On this GrpB family protein from Bacillales, the surface our nanobody covers is a stretch of helix rich in leucine and valine, together with the loops and strand edges beside it. Greasy side chains make up the middle of the patch, and charged ones lie around the rim.

The target: MRKVDVEPWTTEWVMKYEAEAAMLRSIFTDQLLGIHHIGSTSVSAIGYAKPIIDILLLVRQIQDVPLYYESLRLAGYEPRGENGIAGREYFVKGHDQRTHHLHVYEPSHLQAVQHLLFRDYLIHHPLNARQYGELKRQLAALYPSDPAAYQQAKADHCQSIMNNAQQWKDMNPGG

The starting nanobody: EVQLVESGGGVVQPGGSLRLSCVASRIDYSLKNAAWYRQTPGNQRDWLATILKTGYDVYADSVKGRFTVSRDNAKNTVYLQMNSLRPEDTALYYCRDLDKQYWGQGTLVTVSS

In silico complex, binder last:
């Protein structure tokens, strides 16, 4: 049974992302079009997160990702297929002591860009990021041994953040 | 039917700049989420950048820092600003509508020394 532990944000998570990204670049080689640190460990203002490094990886052809399954398994990744999002290849590392989540998409997949928009919104709204981090602390205390209940309990808040992120960009176009 | 129309291609020396434009052929079609691709002979189209209707943008590692995608919603136009051009940037450049998956016919960029 996986535990729900949140920890204070630490620069160690950035270093873990960078090390993992370097290894993933060596696996995907010319299939890789971009790789990004996403999720709560990528946003220091959140302040607290499960110590799980979420990685977004953009590839040329999603249908070719299974060619890399053996290399990814040797690196400790377990393929989970689409896992609820059509056009994604999802991987987990660390079994019950989860260390990394890998999300692979083609760049044309709008969910890939939404991961980045979510991150960037929270980077630019540190009070909202702190509120999200505090919610996660509260939910981890309520569901310390139930990752599914933890994820479900925060789902509406995550959707609210995403809705605000879309509105933020509508009112404040980049560039 | 709707087609995307790219323009702004041409011949430029290494180190130069070009700005490409993409519009929909029908004035009543709103170009929303869009992406730029390029293709060299004998190769697949390579993704370069995506821009959402809101202006949020994402870039391929190969062009980050040199290329900028932007939009002008009043003109229903998406742009690709290409700076510090290199001979390997020579390609046919395509715009793609990510909502309906329409493509344009491409505009040629040639970077020659």
């Amino acid at each position: 049974m996986r535990k729900v532990d949140v920890e204070p944000w630490t620069t160690e998570w950035v270093m873990k992302y960078e090390a993992e990204a370097a290894m993933l670049r060596s696996i995907f080689t010319d299939q890789l079009l971009g790789i990004h640190h996403i999720g709560s460990t990528s946003v220091s203002a959140i302040g607290y997160a499960k110590p799980i490094i979420d990685i977004l990886l953009l590839v040329r052809q999603i249908q070719d990702v299974p060619l890399y399954y053996e290399s990814l398994r040797l690196a400790g990744y377990e393929p989970r297929g689409e896992n609820g999002i059509a056009g994604r290849e999802y991987f987990v590392k660390g079994h019950d002591q989860r260390t990394h989540h890998l999300h692979v998409y083609e760049p044309s997949h709008l969910q890939a860009v939404q991961h980045l928009l979510f991150r960037d919104y929270l980077i630019h709204h540190p009070l909202n990021a702190r509120q999200y981090g505090e919610l996660k602390r509260q939910l981890a205390a309520l569901y310390p041994s139930d990752p599914a209940a933890y994820q479900q309990a925060k789902a509406d808040h995550c959707q609210s953040i995403m809705n605000n992120a879309q509105q933020w960009k509508d009112m404040n176009p980049g560039g | 039917e709707v087609q995307l129309v790219e323009s702004g291609g041409g011949v430029v020396q290494p180190g130069g700049s070009l700005r490409l434009s993409c519009v929909a052929s029908r004035i009543d079609y709103s170009l929303k989420n869009a992406a730029w691709y390029r293709q060299t002979p004998g190769n697949q189209r390579d993704w370069l950048a995506t821009i959402l209707k809101t202006g949020y943008d994402v870039y391929a590692d190969s062009v980050k820092g040199r290329f900028t995608v932007s939009r002008d919603n009043a003109k229903n136009t998406v742009y690709l600003q290409m700076n510090s051009l290199r001979p390997e940037d020579t390609a046919l450049y395509y715009c793609r509508d990510l909502d309906k998956q329409y493509w344009g016919q491409g505009t040629l960029v040639t970077v020659s020394s």

Every structure and binding change here comes from computer prediction, with nothing measured at the bench. Residues are numbered straight along each chain, not by an antibody scheme. Each design adds swaps to the baseline, the best sequence up to that point.

The T54W+G55I+Y56V design is predicted to bind far less strongly than the starting baseline. All three swaps fall in the binder's CDR2 loop. Thr54 rests against the target's Lys169 and Asp170, while Gly55 has no lasting contact. Tyr56 lies across Val113, Leu116, Leu117, Asp120 and Lys169, hydrogen bonding to Asp120 and the backbone of both leucines. Valine cannot reach as far, but the design has no reliable pose and any of the swaps could be responsible.

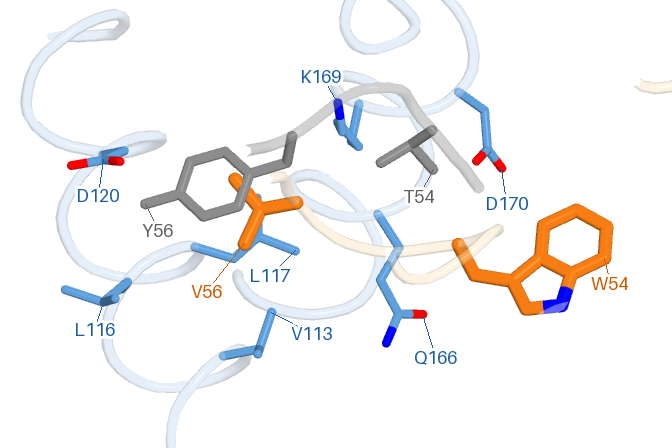
Y56V and T54W near target Leu116, Asp120 and Lys169, with old side chains gray, new ones orange and target residues blue. Here and below, any dashes link polar atoms that lie close in one sampled model; the text follows the consensus of the predictions, so the two can differ.

T54D alone is classed as strongly affinity-reducing in the prediction, and the binder no longer settles into a definite position. Aspartate might pair with the target's Lys169, but it also brings a negative charge toward Asp170, a plausible source of trouble.

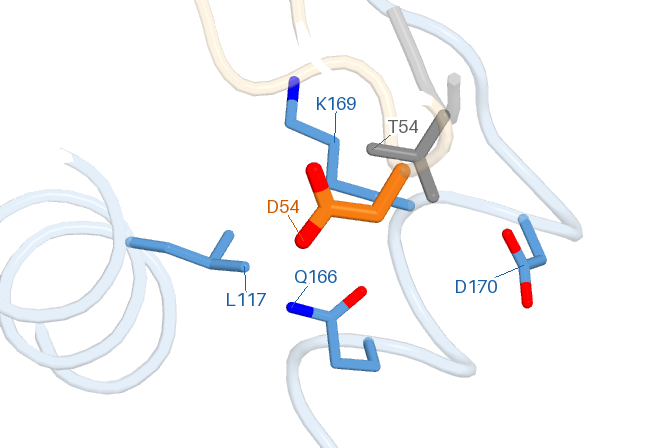
T54D, overlaid on the baseline pose, beside target Lys169 and Asp170.

T54S+R96P is expected to leave the binder much less able to bind. Serine lacks the methyl group threonine offers near the target's Lys169 and Asp170. Arg96, in CDR3, only grazes the target's Ser108, but proline could distort that loop. With no dependable pose, either explanation stays open.

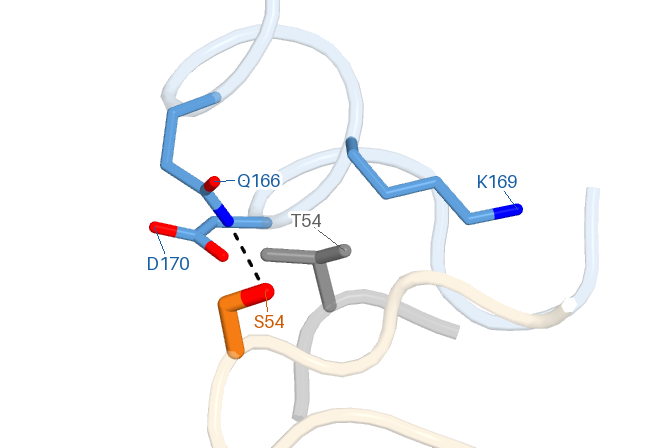
T54S next to target Gln166, Lys169 and Asp170.

Adding Y56N should make predicted binding far weaker, and the modelled complex becomes uncertain. Asparagine can hydrogen bond, but it is short and has no ring to lay over the target's Val113, Leu116 and Leu117. Polarity alone appears to be a poor substitute for tyrosine.

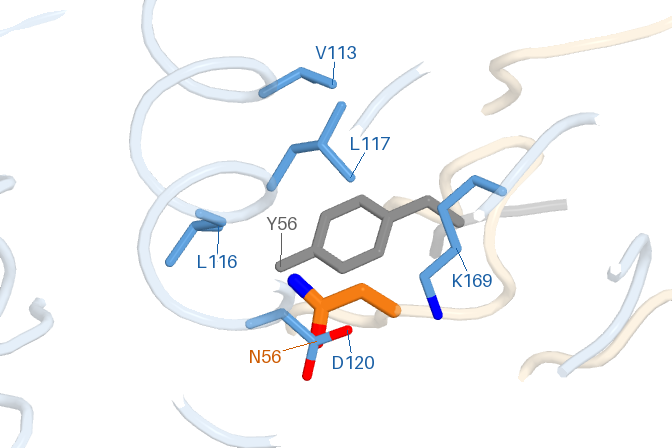
Y56N facing target Val113, Leu116, Leu117 and Asp120.

Carrying L52M+Y56F, the binder forms a much weaker predicted interaction than the baseline, again without a clear pose. Phenylalanine keeps the ring at 56 but drops the hydroxyl, the natural partner for the target's Asp120. That may matter, though the more flexible methionine also replaces Leu52 against the target's Val113.

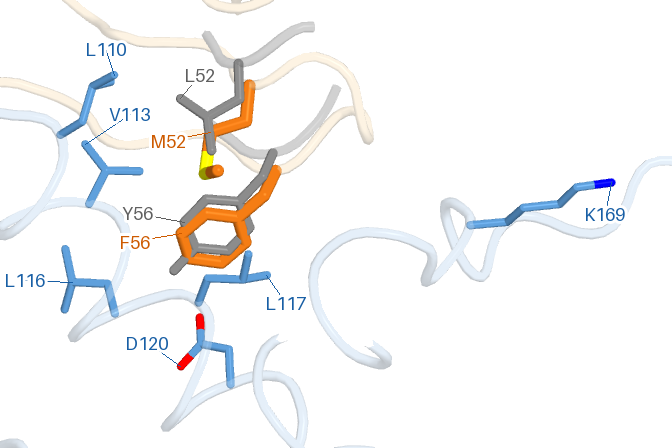
Y56F and L52M around target Val113, Leu117 and Asp120.

The T50E design is predicted to bind less strongly than the baseline. Thr50, in CDR2, just brushes the target's Pro107 and Val113, whereas glutamate presses against Val113. Closer contact need not help: a charge beside a greasy side chain probably sheds water without gaining a partner.

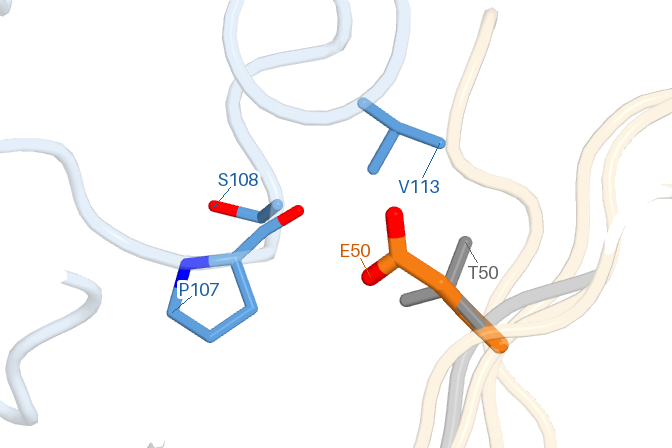
T50E near target Pro107, Ser108 and Val113.

The prediction puts T50L+T54L+G55L down as sharply affinity-reducing, with no trustworthy pose. Leucines replace the threonine by the target's Pro107 and Val113, the threonine by Lys169 and Asp170, and the loop's glycine. Crowding or lost backbone freedom could each explain it.

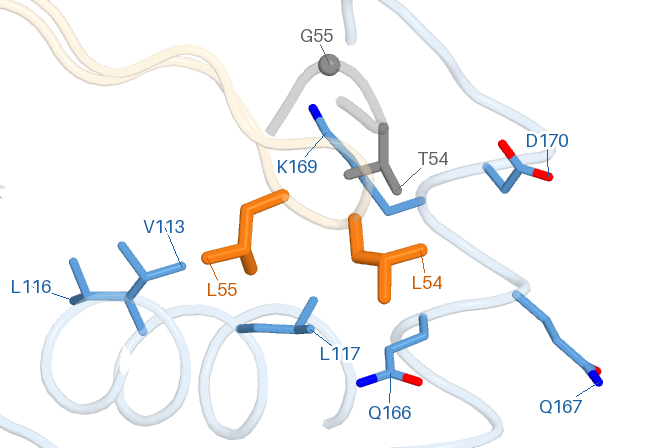
T54L and G55L near target Leu117, Gln166, Lys169 and Asp170.

T54S+Y56R is expected to leave the binder far less able to hold the target. Arginine could in principle pair with the target's Asp120, but it trades a ring for a charge over Leu116 and Leu117. Serine again trims position 54, and no firm pose emerges to separate the effects.

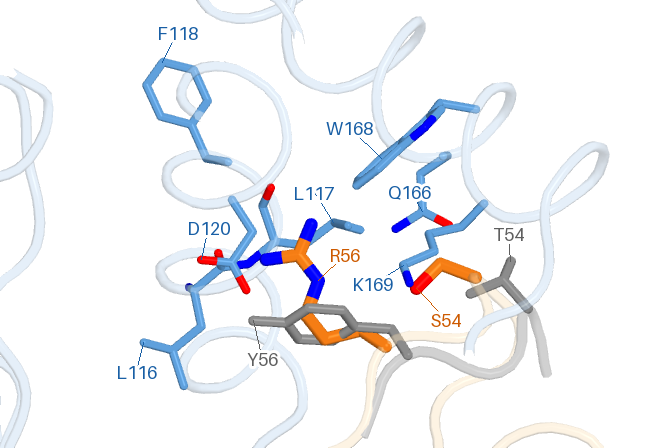
Y56R and T54S, overlaid on the baseline pose, near target Leu117, Asp120 and Lys169.

Adding T54I is expected to make binding tighter. Isoleucine keeps threonine's contacts with the target's Lys169 and Asp170 and also reaches Leu117 and Gln166. Both side chains branch right next to the backbone, so the swap likely preserves the loop's shape while adding nonpolar surface. No other replacement tried here shares that branching. This design becomes the baseline.

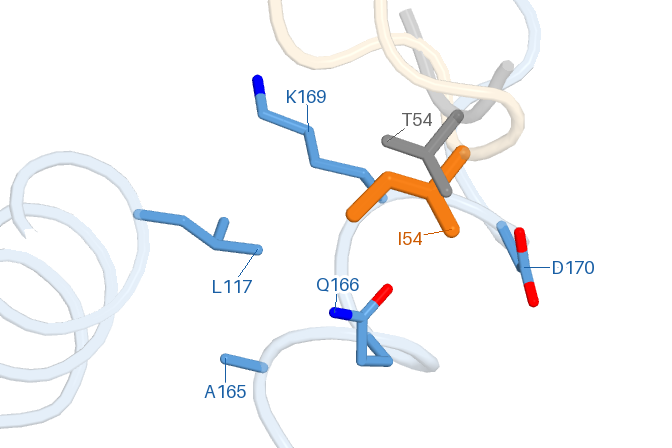
T54I among target Leu117, Gln166, Lys169 and Asp170.

With I54N+Y56W+V58L, the modelled interaction is far weaker than the new baseline's, and its geometry is unresolved. Asparagine gives up the nonpolar contact with the target's Leu117, tryptophan puts a bulkier ring with no hydroxyl by Asp120, and leucine reshapes the contact CDR2's Val58 makes with Leu116. None can be singled out.

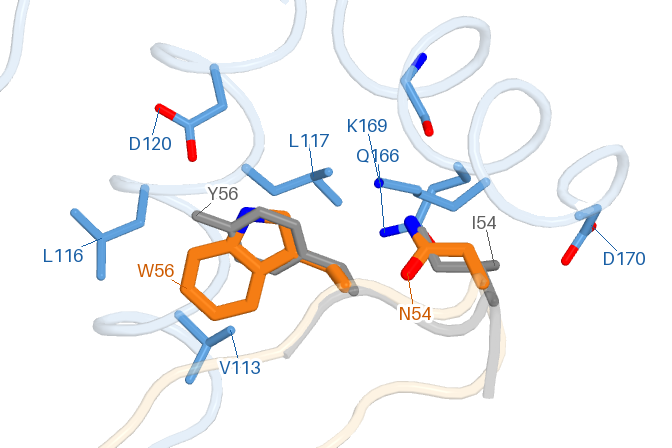
Y56W and I54N, overlaid on the baseline pose, near target Leu117, Asp120 and Gln166.

The T50N design is computed to bind much less strongly, with no convincing placement on the target. Threonine's light touch on the target's Pro107 and Val113 does little to explain so large a drop. As with glutamate, perhaps a larger, more polar group fits this spot badly.

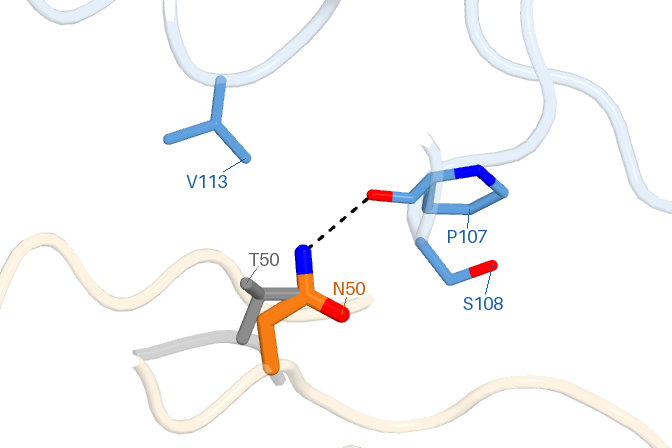
T50N beside target Pro107, Ser108 and Val113.

V58G is predicted to be heavily affinity-reducing, and the pose dissolves into uncertainty. Glycine removes the side chain that leans on the target's Leu116 and loosens the backbone, so it may cost both packing and CDR2 shape.

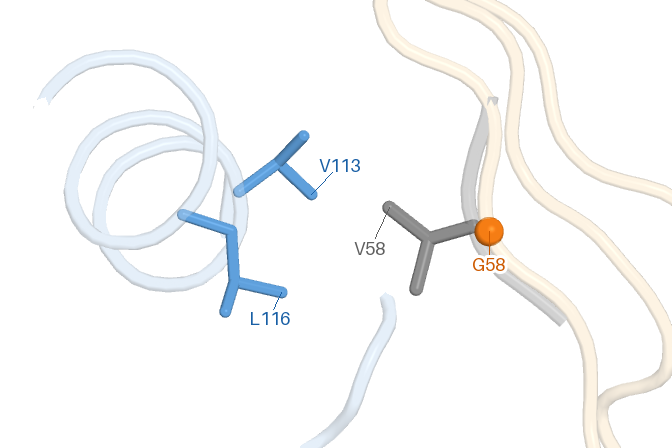
V58G, overlaid on the baseline pose, opposite target Val113 and Leu116.

N33F is expected to leave the binder better able to bind. This CDR1 position touches the target's Leu110 before and after, and a phenyl ring is plausibly better company for leucine than an amide. Elsewhere, the binder's Asp61 regains a backbone hydrogen bond with the target's Leu33, present at the start, while CDR3's Leu98 slips off Leu110. The swap joins the baseline.

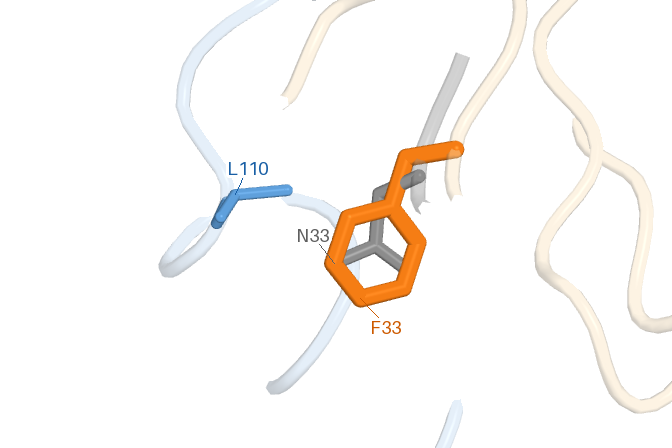
N33F against target Leu110.

Adding V58I+Y59Q+Q101G tightens predicted binding further. Ile58 keeps valine's contact with the target's Leu116 and extends to Val113. Position 59 in CDR2 and position 101 in CDR3 make no persistent contact before or after. Extra packing from isoleucine is the most visible explanation, but it is not tested alone. All three swaps carry forward.

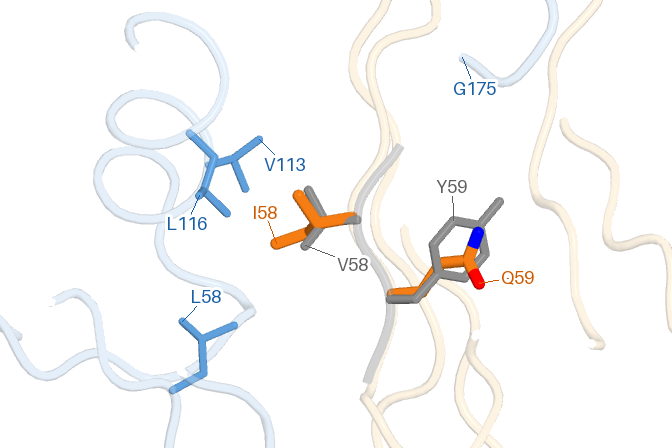
V58I and Y59Q with target Leu58, Val113 and Leu116.

Carrying F33N+D57L, the binder makes a stronger predicted interaction than the baseline. Phe33, by now touching the target's Ser108, Leu110 and Val113, reverts to an asparagine that touches only Leu110. Position 57 in CDR2 stays clear of the target as either residue.

The wider interface shifts, too. The binder's Tyr37 gains a hydrogen bond to the target's Ser108, and Thr50 bonds to the backbone of Pro107 and settles against Val113. Meanwhile the binder's Trp47 and Asp61 let go of the target's Leu33, and Asp61 loses its salt bridge to Arg25. Since phenylalanine helped earlier, either its value depends on context or D57L outweighs its loss. Both swaps are kept.

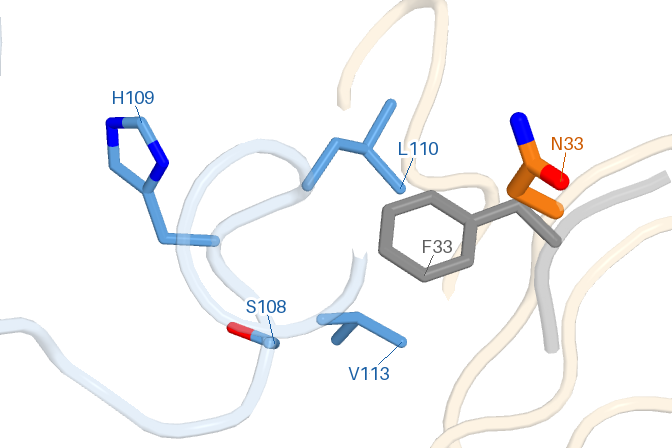
F33N near target Ser108, Leu110 and Val113.

The L52F+R96K design is predicted to bind far less strongly than this baseline, and no stable pose is found. Phenylalanine may crowd the target's Val113 where Leu52 fits, while lysine changes a CDR3 arginine that only skims Ser108. Their effects cannot be told apart.

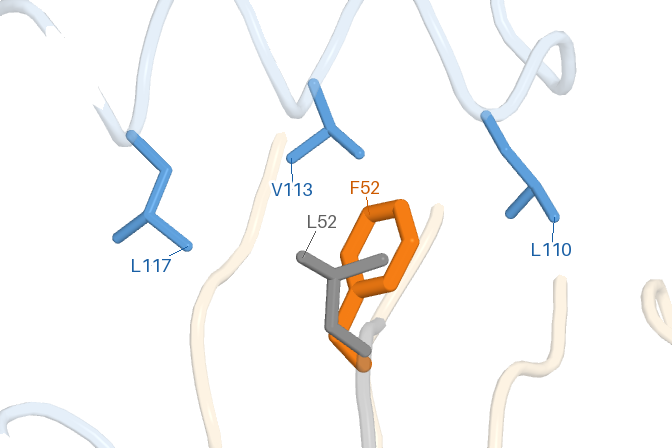
L52F beside target Leu110, Val113 and Leu117.

The best design overall is therefore the one reached with F33N+D57L, which differs from the start by T54I+D57L+V58I+Y59Q+Q101G. It is predicted to bind far better than the starting nanobody, with a confidently modelled interface.

Its sequence: EVQLVESGGGVVQPGGSLRLSCVASRIDYSLKNAAWYRQTPGNQRDWLATILKIGYLIQADSVKGRFTVSRDNAKNTVYLQMNSLRPEDTALYYCRDLDKGYWGQGTLVTVSS

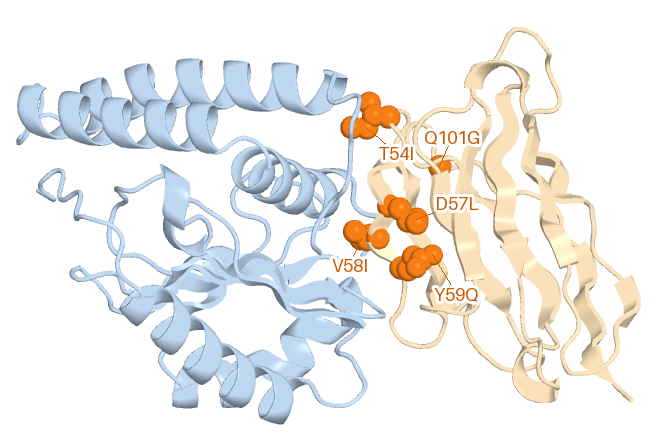
The final complex, with the target pale blue, the binder pale orange and side chains that differ from the start as orange spheres.

What the predictions favor is close nonpolar cover for the target's Val113, Leu116 and Leu117, supplied mostly by CDR2. Tyrosine at binder position 56 is central, with a ring for the helix and a hydroxyl suited to Asp120, and every design replacing it fares much worse. Isoleucine is preferred at 54, where it ends up against the target's Leu117, Gln166 and Met171. It also suits 58, against Pro107 and Leu116. Leucine at 52 and a compact threonine at 50 complete the cover of Val113.

Around that core, the binder's Asn33 and Leu98 meet the target's Leu110, though position 33 also accepts phenylalanine. The framework contributes Trp47 against the target's Pro107, hydrogen bonds from Tyr37 to Ser108 and from Gln44 to Gln61, and a salt bridge from Asp46 to Arg60.

The predictions argue against acidic side chains at binder positions 50 and 54, asparagine at 50 or 56, and glycine at 58. Changes to Leu52, Gly55 and Arg96 also deserve caution, although they appear only in combinations. The favored way to gain on this surface is to extend a branched nonpolar side chain modestly while leaving the tyrosine in place.